Shaping a minibinder against an archaeal PIN domain protein

The surface covered by the binder is a strip of helices and a short loop on an archaeal PIN domain-containing protein. Leucines and a methionine line its middle, with charged side chains along the edges. The binder, 63 residues long, lays its first helix along this strip.

Target sequence: MERVVLDTNLFINLMIETELTEKAKFLLKKVVTNYKPIILSNIFEETIFILIREELKVRGNISRFHEVIDYIEKRDYKDMKLYKEFINLLNDLNIEFLTNRFDVSDFKDILEGYRLLPNDALIAATCRFYGIRRIATFDDDFRRVKFLKVVEV

Starting binder: HRIRTFEVQIWVADVLVLLLDQAMAEVRASGGDPEVLAELRRQKARVKASKARSERRKREAAQ

Folding the sequences together gives this model.
Amino acid sequence: MERVVLDTNLFINLMIETELTEKAKFLLKKVVTNYKPIILSNIFEETIFILIREELKVRGNISRFHEVIDYIEKRDYKDMKLYKEFINLLNDLNIEFLTNRFDVSDFKDILEGYRLLPNDALIAATCRFYGIRRIATFDDDFRRVKFLKVVEV
Amino acid sequence: HRIRTFEVQIWVADVLVLLLDQAMAEVRASGGDPEVLAELRRQKARVKASKARSERRKREAAQ
């Protein structure tokens, strides 16, 4: 079964109500039922951090980076729920975890050649390393990457 | 922004039911081992029970 990398914005739009939530539900269901779903370590970390910030913003009106740090130092993670639901989702749907792997020269060529931000270049370079040719994302920048195909809605 | 917890739990359960139905179809096509089918049915029942709990908690939270 072909492997597909799931990008951060799919999970964010699933777990936080946005105009893209219905598209996120459809894409995730499509990948989980028809492909081998993959999450990369940088996507995992980014998603966790965004979900923590969004929960603190909604529940405590905490949005500044220093306020987030102060909250965690003083109150720990015990009352945080959203990132835990994300981890449960990964386990329940058997989304496979892969660490980022790449050659630095490939990273540089991908970053410069496709004009990606470094986080996206890391995703693309890791896909090349593993031979993964498909990504589910709302970020149109990946359409420039000739060795990747974006899953269509 | 509204964060979605019970809605995600319910959606995950619906997807799991689909995956379990696919697995049962594959097992039937491969000889239909009754112990494997029975285990998959038990998993599906547990997923449906979990979904019902999430639905109840969502209704209670809306009150």

All structures and effects here come from computer prediction, and none has been confirmed by experiment. Each step makes several changes to the binder at once and is compared with the parent sequence, the best design so far.

Q: What does I3G/R4W/L18R/L19Y, at both ends of the contact helix, do to the starting binder?

A: The variant is expected to be a much weaker binder, and is dropped. It has no reliable placement on the target. In the parent, I3 rests on target V58 and L82, while R4 hydrogen-bonds to the target's L14 backbone and pairs with its E17. Glycine offers no side chain and tryptophan no charge, though the other changes may contribute.

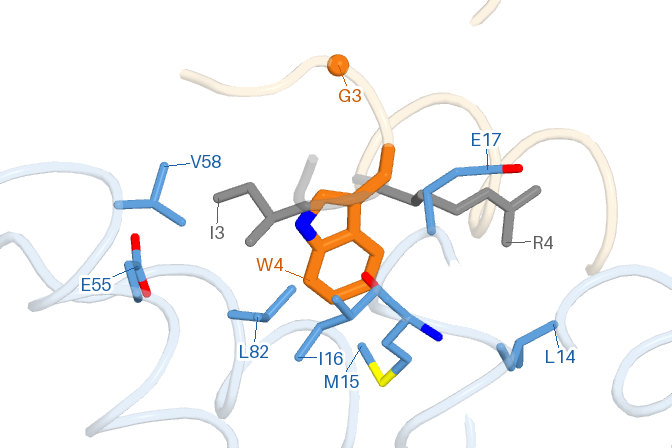
R4W and I3G overlaid on the parent's pose near target L14, E17, V58 and L82, with old side chains gray, new ones orange and target residues blue. These views use one predicted model apiece and draw its polar contacts as dashes; the text counts only contacts that most of the models share.

Q: How does H1M/R2E/W11F, at the N-terminus and middle of the helix, compare?

A: This is expected to be a stronger binder, and becomes the parent sequence. M1 lies against target E55 and L82, whereas H1 touched target I16. Position 2 gives up its bonds to target E17 and grazes target K81. The smaller F11 loses target K29 and L93 but keeps L14, K25 and L28. The shifted N-terminus, the smaller ring or both could account for the gain.

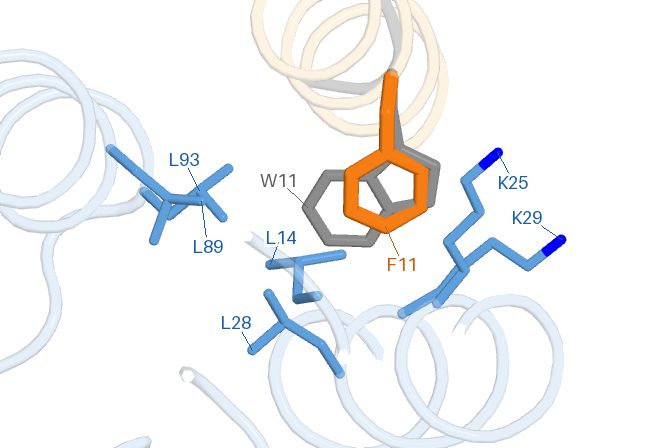
W11F among target L14, K25, L28, K29 and L93.

Q: What follows from M1N/L18I/E26R/Q43E?

A: Binding is expected to stay about the same, so the parent remains. N1 loses methionine's contacts, while I18 keeps target K29 and adds T33. Binder positions 26 and 43 have no lasting contact before or after. The packing of M1 seems dispensable.

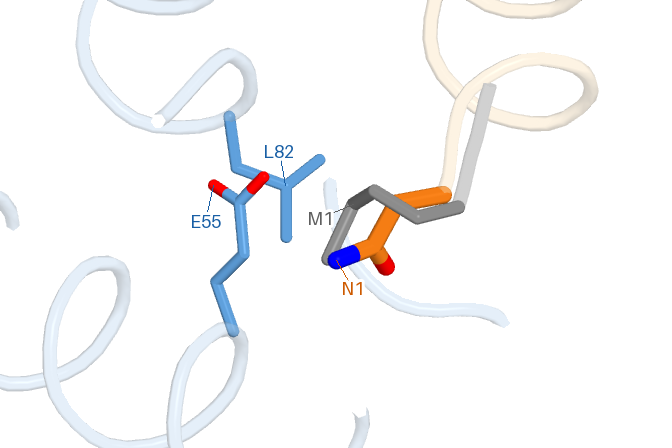
M1N near target E55 and L82.

Q: What is the effect of M1E/Q9N/V12D?

A: A much weaker binder is expected, and the parent stays. The binder adopts a different pose. V12 sat against target L89, D92 and L93, but D12 makes no lasting contact, plausibly because a carboxylate suits neither leucines nor another aspartate. The shorter N9 also loses the hydrogen bond to target E85, and E1 is unengaged.

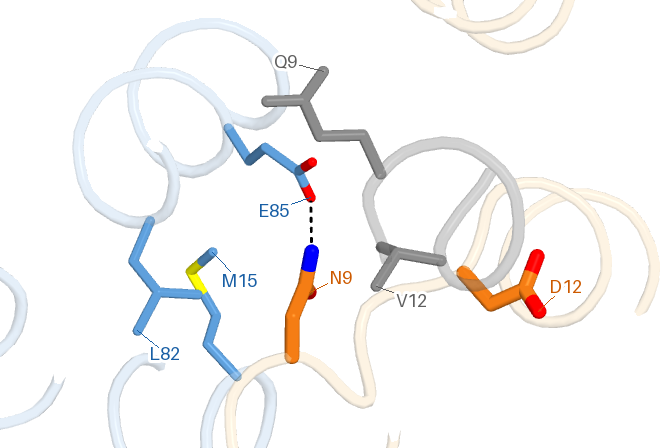
Q9N and V12D near target M15, L82 and E85, with the old binder overlaid on the new pose.

Q: How does M1G/L18V/L19I fare?

A: It is expected to be a comparable binder, and does not replace the parent. G1 lets go of the target, V18 only brushes target K29 and T33, and I19 brushes target V32 and T33. This end of the interface appears to tolerate swaps among aliphatic side chains.

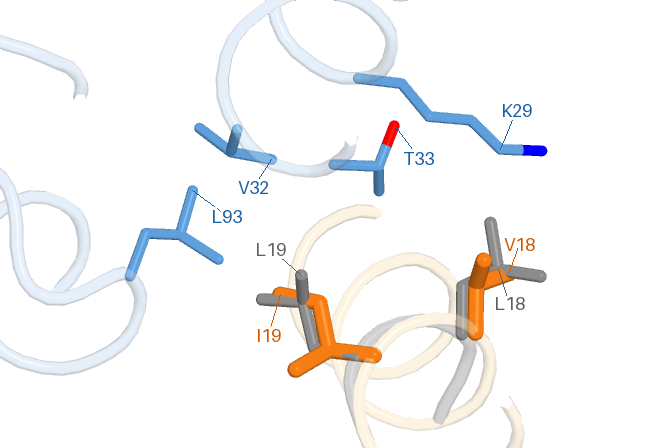
L18V and L19I beside target K29, V32 and T33.

Q: What happens with M1V/E2L/Q9M?

A: Expected binding is essentially unchanged, and the parent is kept. V1 keeps methionine's contacts and adds target V58, and L2 leans on target K81. M9 still lies against target E85 without glutamine's hydrogen bond, so that bond may be optional, or the new packing may offset its loss.

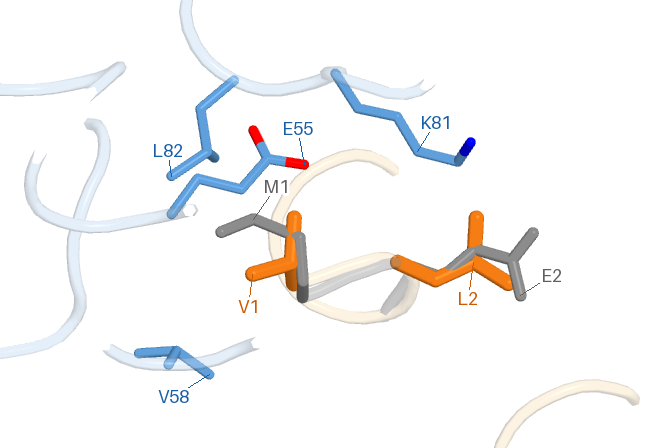
M1V and E2L beside target E55, V58, K81 and L82.

Q: What does M1F/E7A/V12I bring?

A: The result is expected to be a weaker binder, and is set aside. F1 trades target L82 for V58. A7 removes a negative charge near target E17, which ought to help. I12 retains target L89 and D92 but loses L93, hinting that valine fits this spot better than its larger relative.

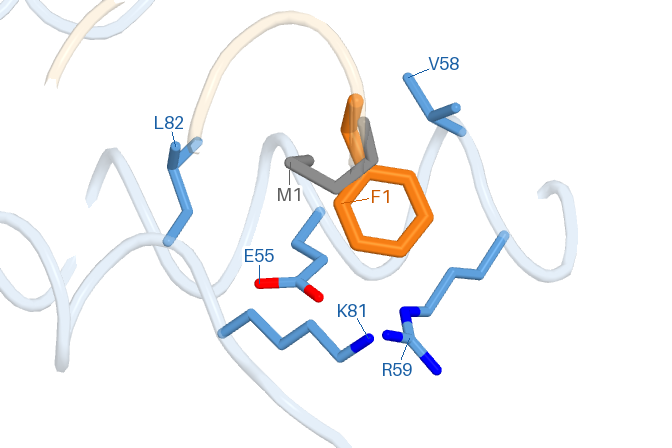
M1F near target E55, V58 and L82.

Q: How does the parent respond to E2A/R4L/F11Y/L19M?

A: This version is expected to be a far weaker binder, so it goes no further. A2 and L4 form backbone hydrogen bonds with the target loop region, but leucine loses arginine's bond to the target's L14 backbone and its salt bridge to E17. Y11 adds bonds to the backbone of target K25 and K29, and M19 moves from target T33 to L93. The lost polar anchor at position 4 is one likely cost.

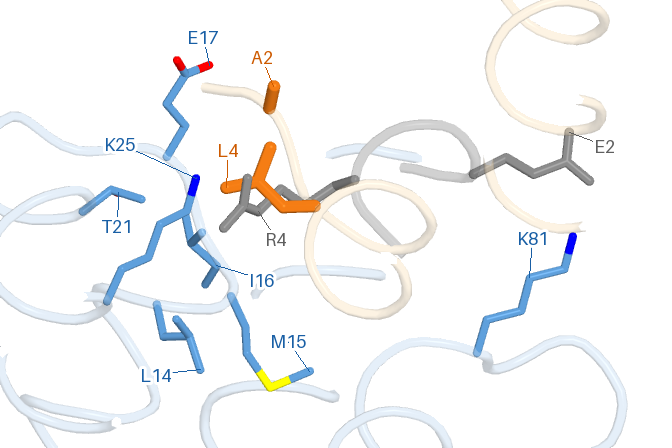
R4L and E2A with target L14, M15, E17 and K81.

Q: What comes of E2K/R4F/F11H/L19N?

A: A far weaker binder is expected, and the parent stands. No dependable pose emerges, so only chemistry can suggest why. F4 cannot make arginine's side-chain hydrogen bonds, H11 and N19 put polar groups where nonpolar ones touched the target, and K2 could repel target K81.

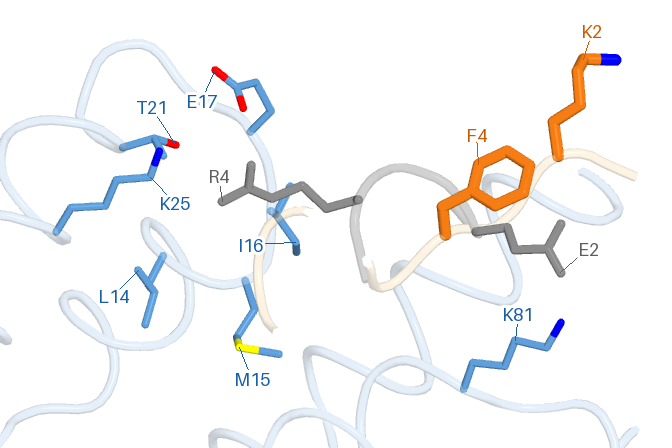
R4F and E2K overlaid on the parent's pose near target L14, E17 and K81.

Q: What is the outcome of R4L/E7W/V15S/Q22K?

A: The design is expected to be a much weaker binder, and is discarded. L4 merely grazes target M15 and L82, while W7 takes over the bond to the target's L14 backbone and K22 bonds to its T33 backbone. S15 loses valine's packing on target K29 and L93, and binder V12 and L16 also leave L93. The new bonds apparently cannot repay these losses.

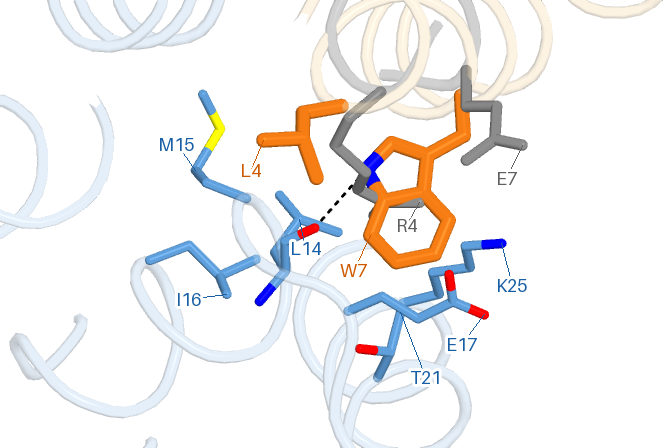
R4L and E7W beside target L14, I16, E17 and T21.

Q: Where does R4H/T5I/L18I/E26R lead?

A: It is expected to be a stronger binder, and is the new parent sequence. H4 gives up the salt bridge but keeps the hydrogen bond to the target's L14 backbone and nestles against its I16 and E17. I5 extends threonine's contact with target E85 to the nonpolar L82. I18 shifts from target K29 to T33, and R26 stays clear. Since L18I and E26R were part of an earlier neutral step, positions 4 and 5 are the likelier source of the gain.

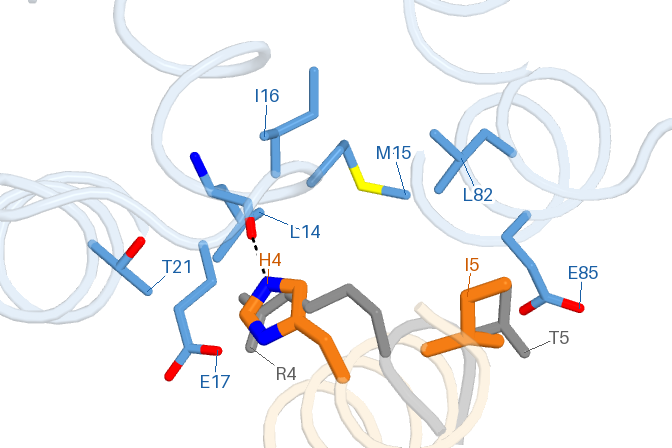
R4H and T5I with target L14, I16, E17, L82 and E85.

Q: What does I5R/E7H/F11Y do to this parent?

A: A weaker binder is expected, so none of it is kept. R5 pairs with target E85 but crowds the positive target K81, and binder E2 loses the salt bridge it now has with that lysine. H7 makes no lasting contact. Y11 again bonds to the backbone of target K25 and K29, and again belongs to a poorer design, suggesting that its hydroxyl buys little.

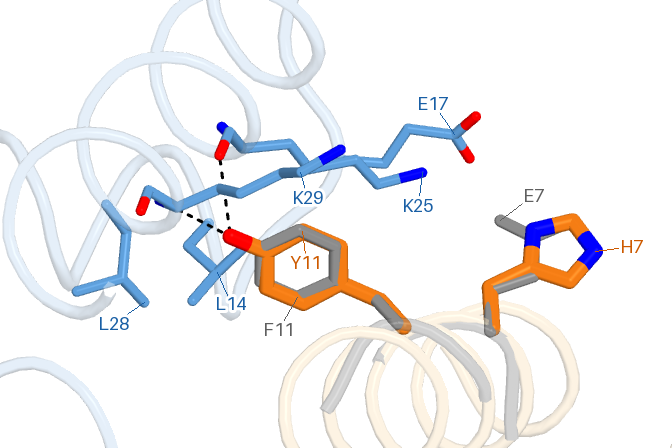
F11Y and E7H near target L14, E17, K25, L28 and K29.

Q: How does H4Y/Q9N/L16K/Q22S turn out?

A: This is expected to be a weaker binder, leaving the parent in place. Y4 keeps the bond to the target's L14 backbone, and N9 the bond to target E85. K16 gains a salt bridge with target D92 but loses L93, S22 loses glutamine's bond to the target's T33 backbone, and binder F11 slips off target L28. Lost leucine packing may outweigh the new ion pair.

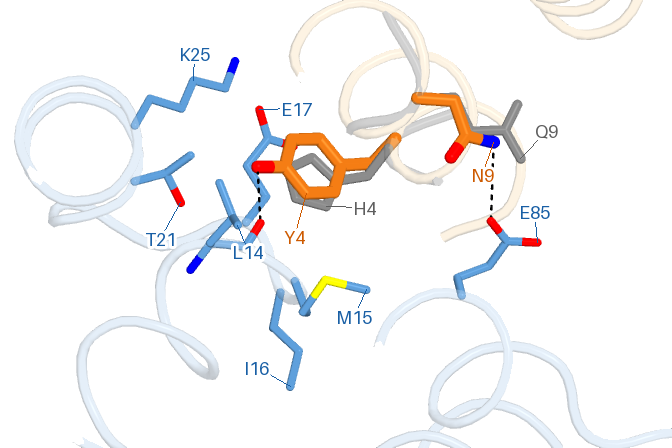
H4Y and Q9N with target L14, I16, E17 and E85.

Q: What results from E2Q/Q9H/I18Y?

A: The variant is expected to be a weaker binder, and is not adopted. Q2 reduces the salt bridge with target K81 to a hydrogen bond, and H9 keeps glutamine's contacts with target E85. Y18 adds target K29 to T33, while binder Q22 loses its bond to T33. These modest shifts do not clearly explain the decline.

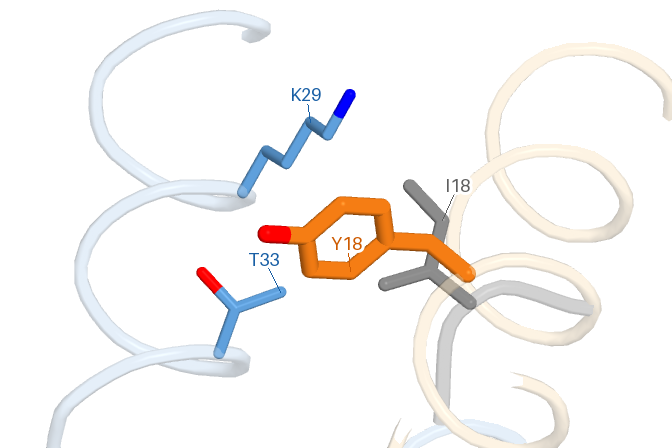
I18Y beside target K29 and T33.

Q: What is the effect of V8I/L16V/L19Y?

A: The expectation is a weaker binder, and the parent is retained. I8 touches target M15 just as valine does. The shorter V16 keeps target D92 but misses L93, and Y19 leaves target V32 and T33 to graze N94. Poorer coverage of this nonpolar patch is a plausible cause.

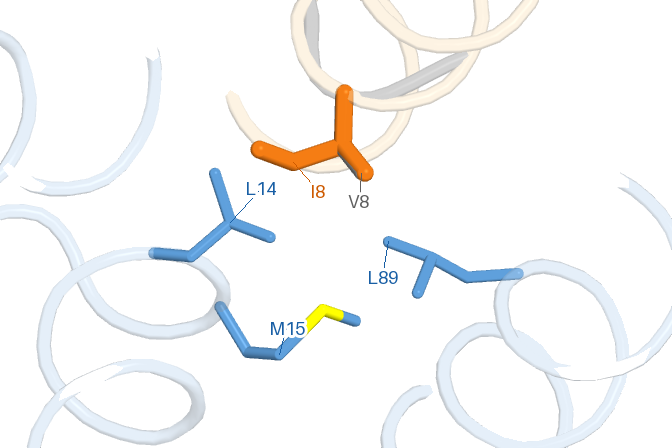
V8I near target L14, M15 and L89.

Q: How does E7W/V8A/I18P compare with the parent?

A: It is expected to be a far weaker binder, and is dropped. No trustworthy pose is found. A8 shrinks the side chain that meets target M15, W7 adds bulk near target E17, and proline at position 18 may kink the contact helix.

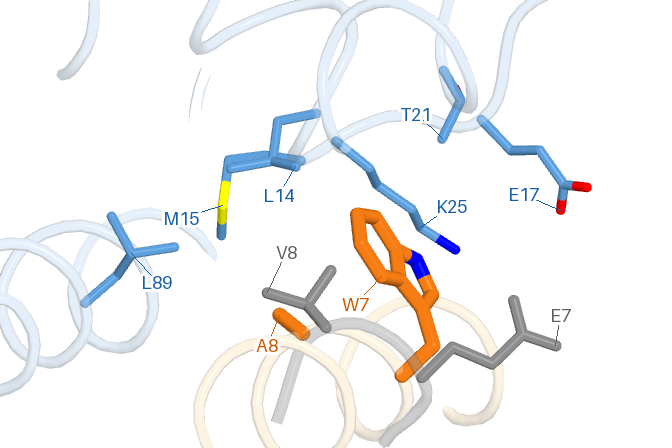
E7W and V8A near target L14, M15 and E17.

The best design overall carries H1M/R2E/R4H/T5I/W11F/L18I/E26R. It has a confidently modelled interface and is expected to be a stronger binder than the start.

Final binder: MEIHIFEVQIFVADVLVILLDQAMARVRASGGDPEVLAELRRQKARVKASKARSERRKREAAQ

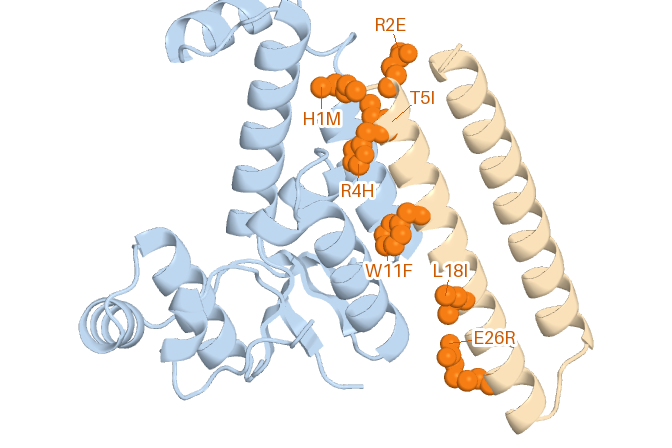
The final complex, with the target pale blue, the binder pale orange and side chains that differ from the start as orange spheres.

No step isolates a single change, so the lessons are inferences. The predictions favor a helix with a nonpolar face: V8 on target M15, F11 on target L14 and L28, V12 and L16 on the target's L89 and L93 patch, V15 on target V32 and L93, and aliphatic residues at 18 and 19 by target T33. Near the N-terminus, they favor a hydrogen-bond donor at position 4 for the target's L14 backbone, with histidine in the best design, and isoleucine at 5 against target L82. Binder E2 and Q9 complement target K81 and E85 at the rim, but seem more replaceable, as does position 1.

The predictions disfavor leucine or large aromatics at 4, polar rings at 11, charge or extra bulk at 12, proline within the helix, and exchanging contact with the target's leucines for extra polar bonds.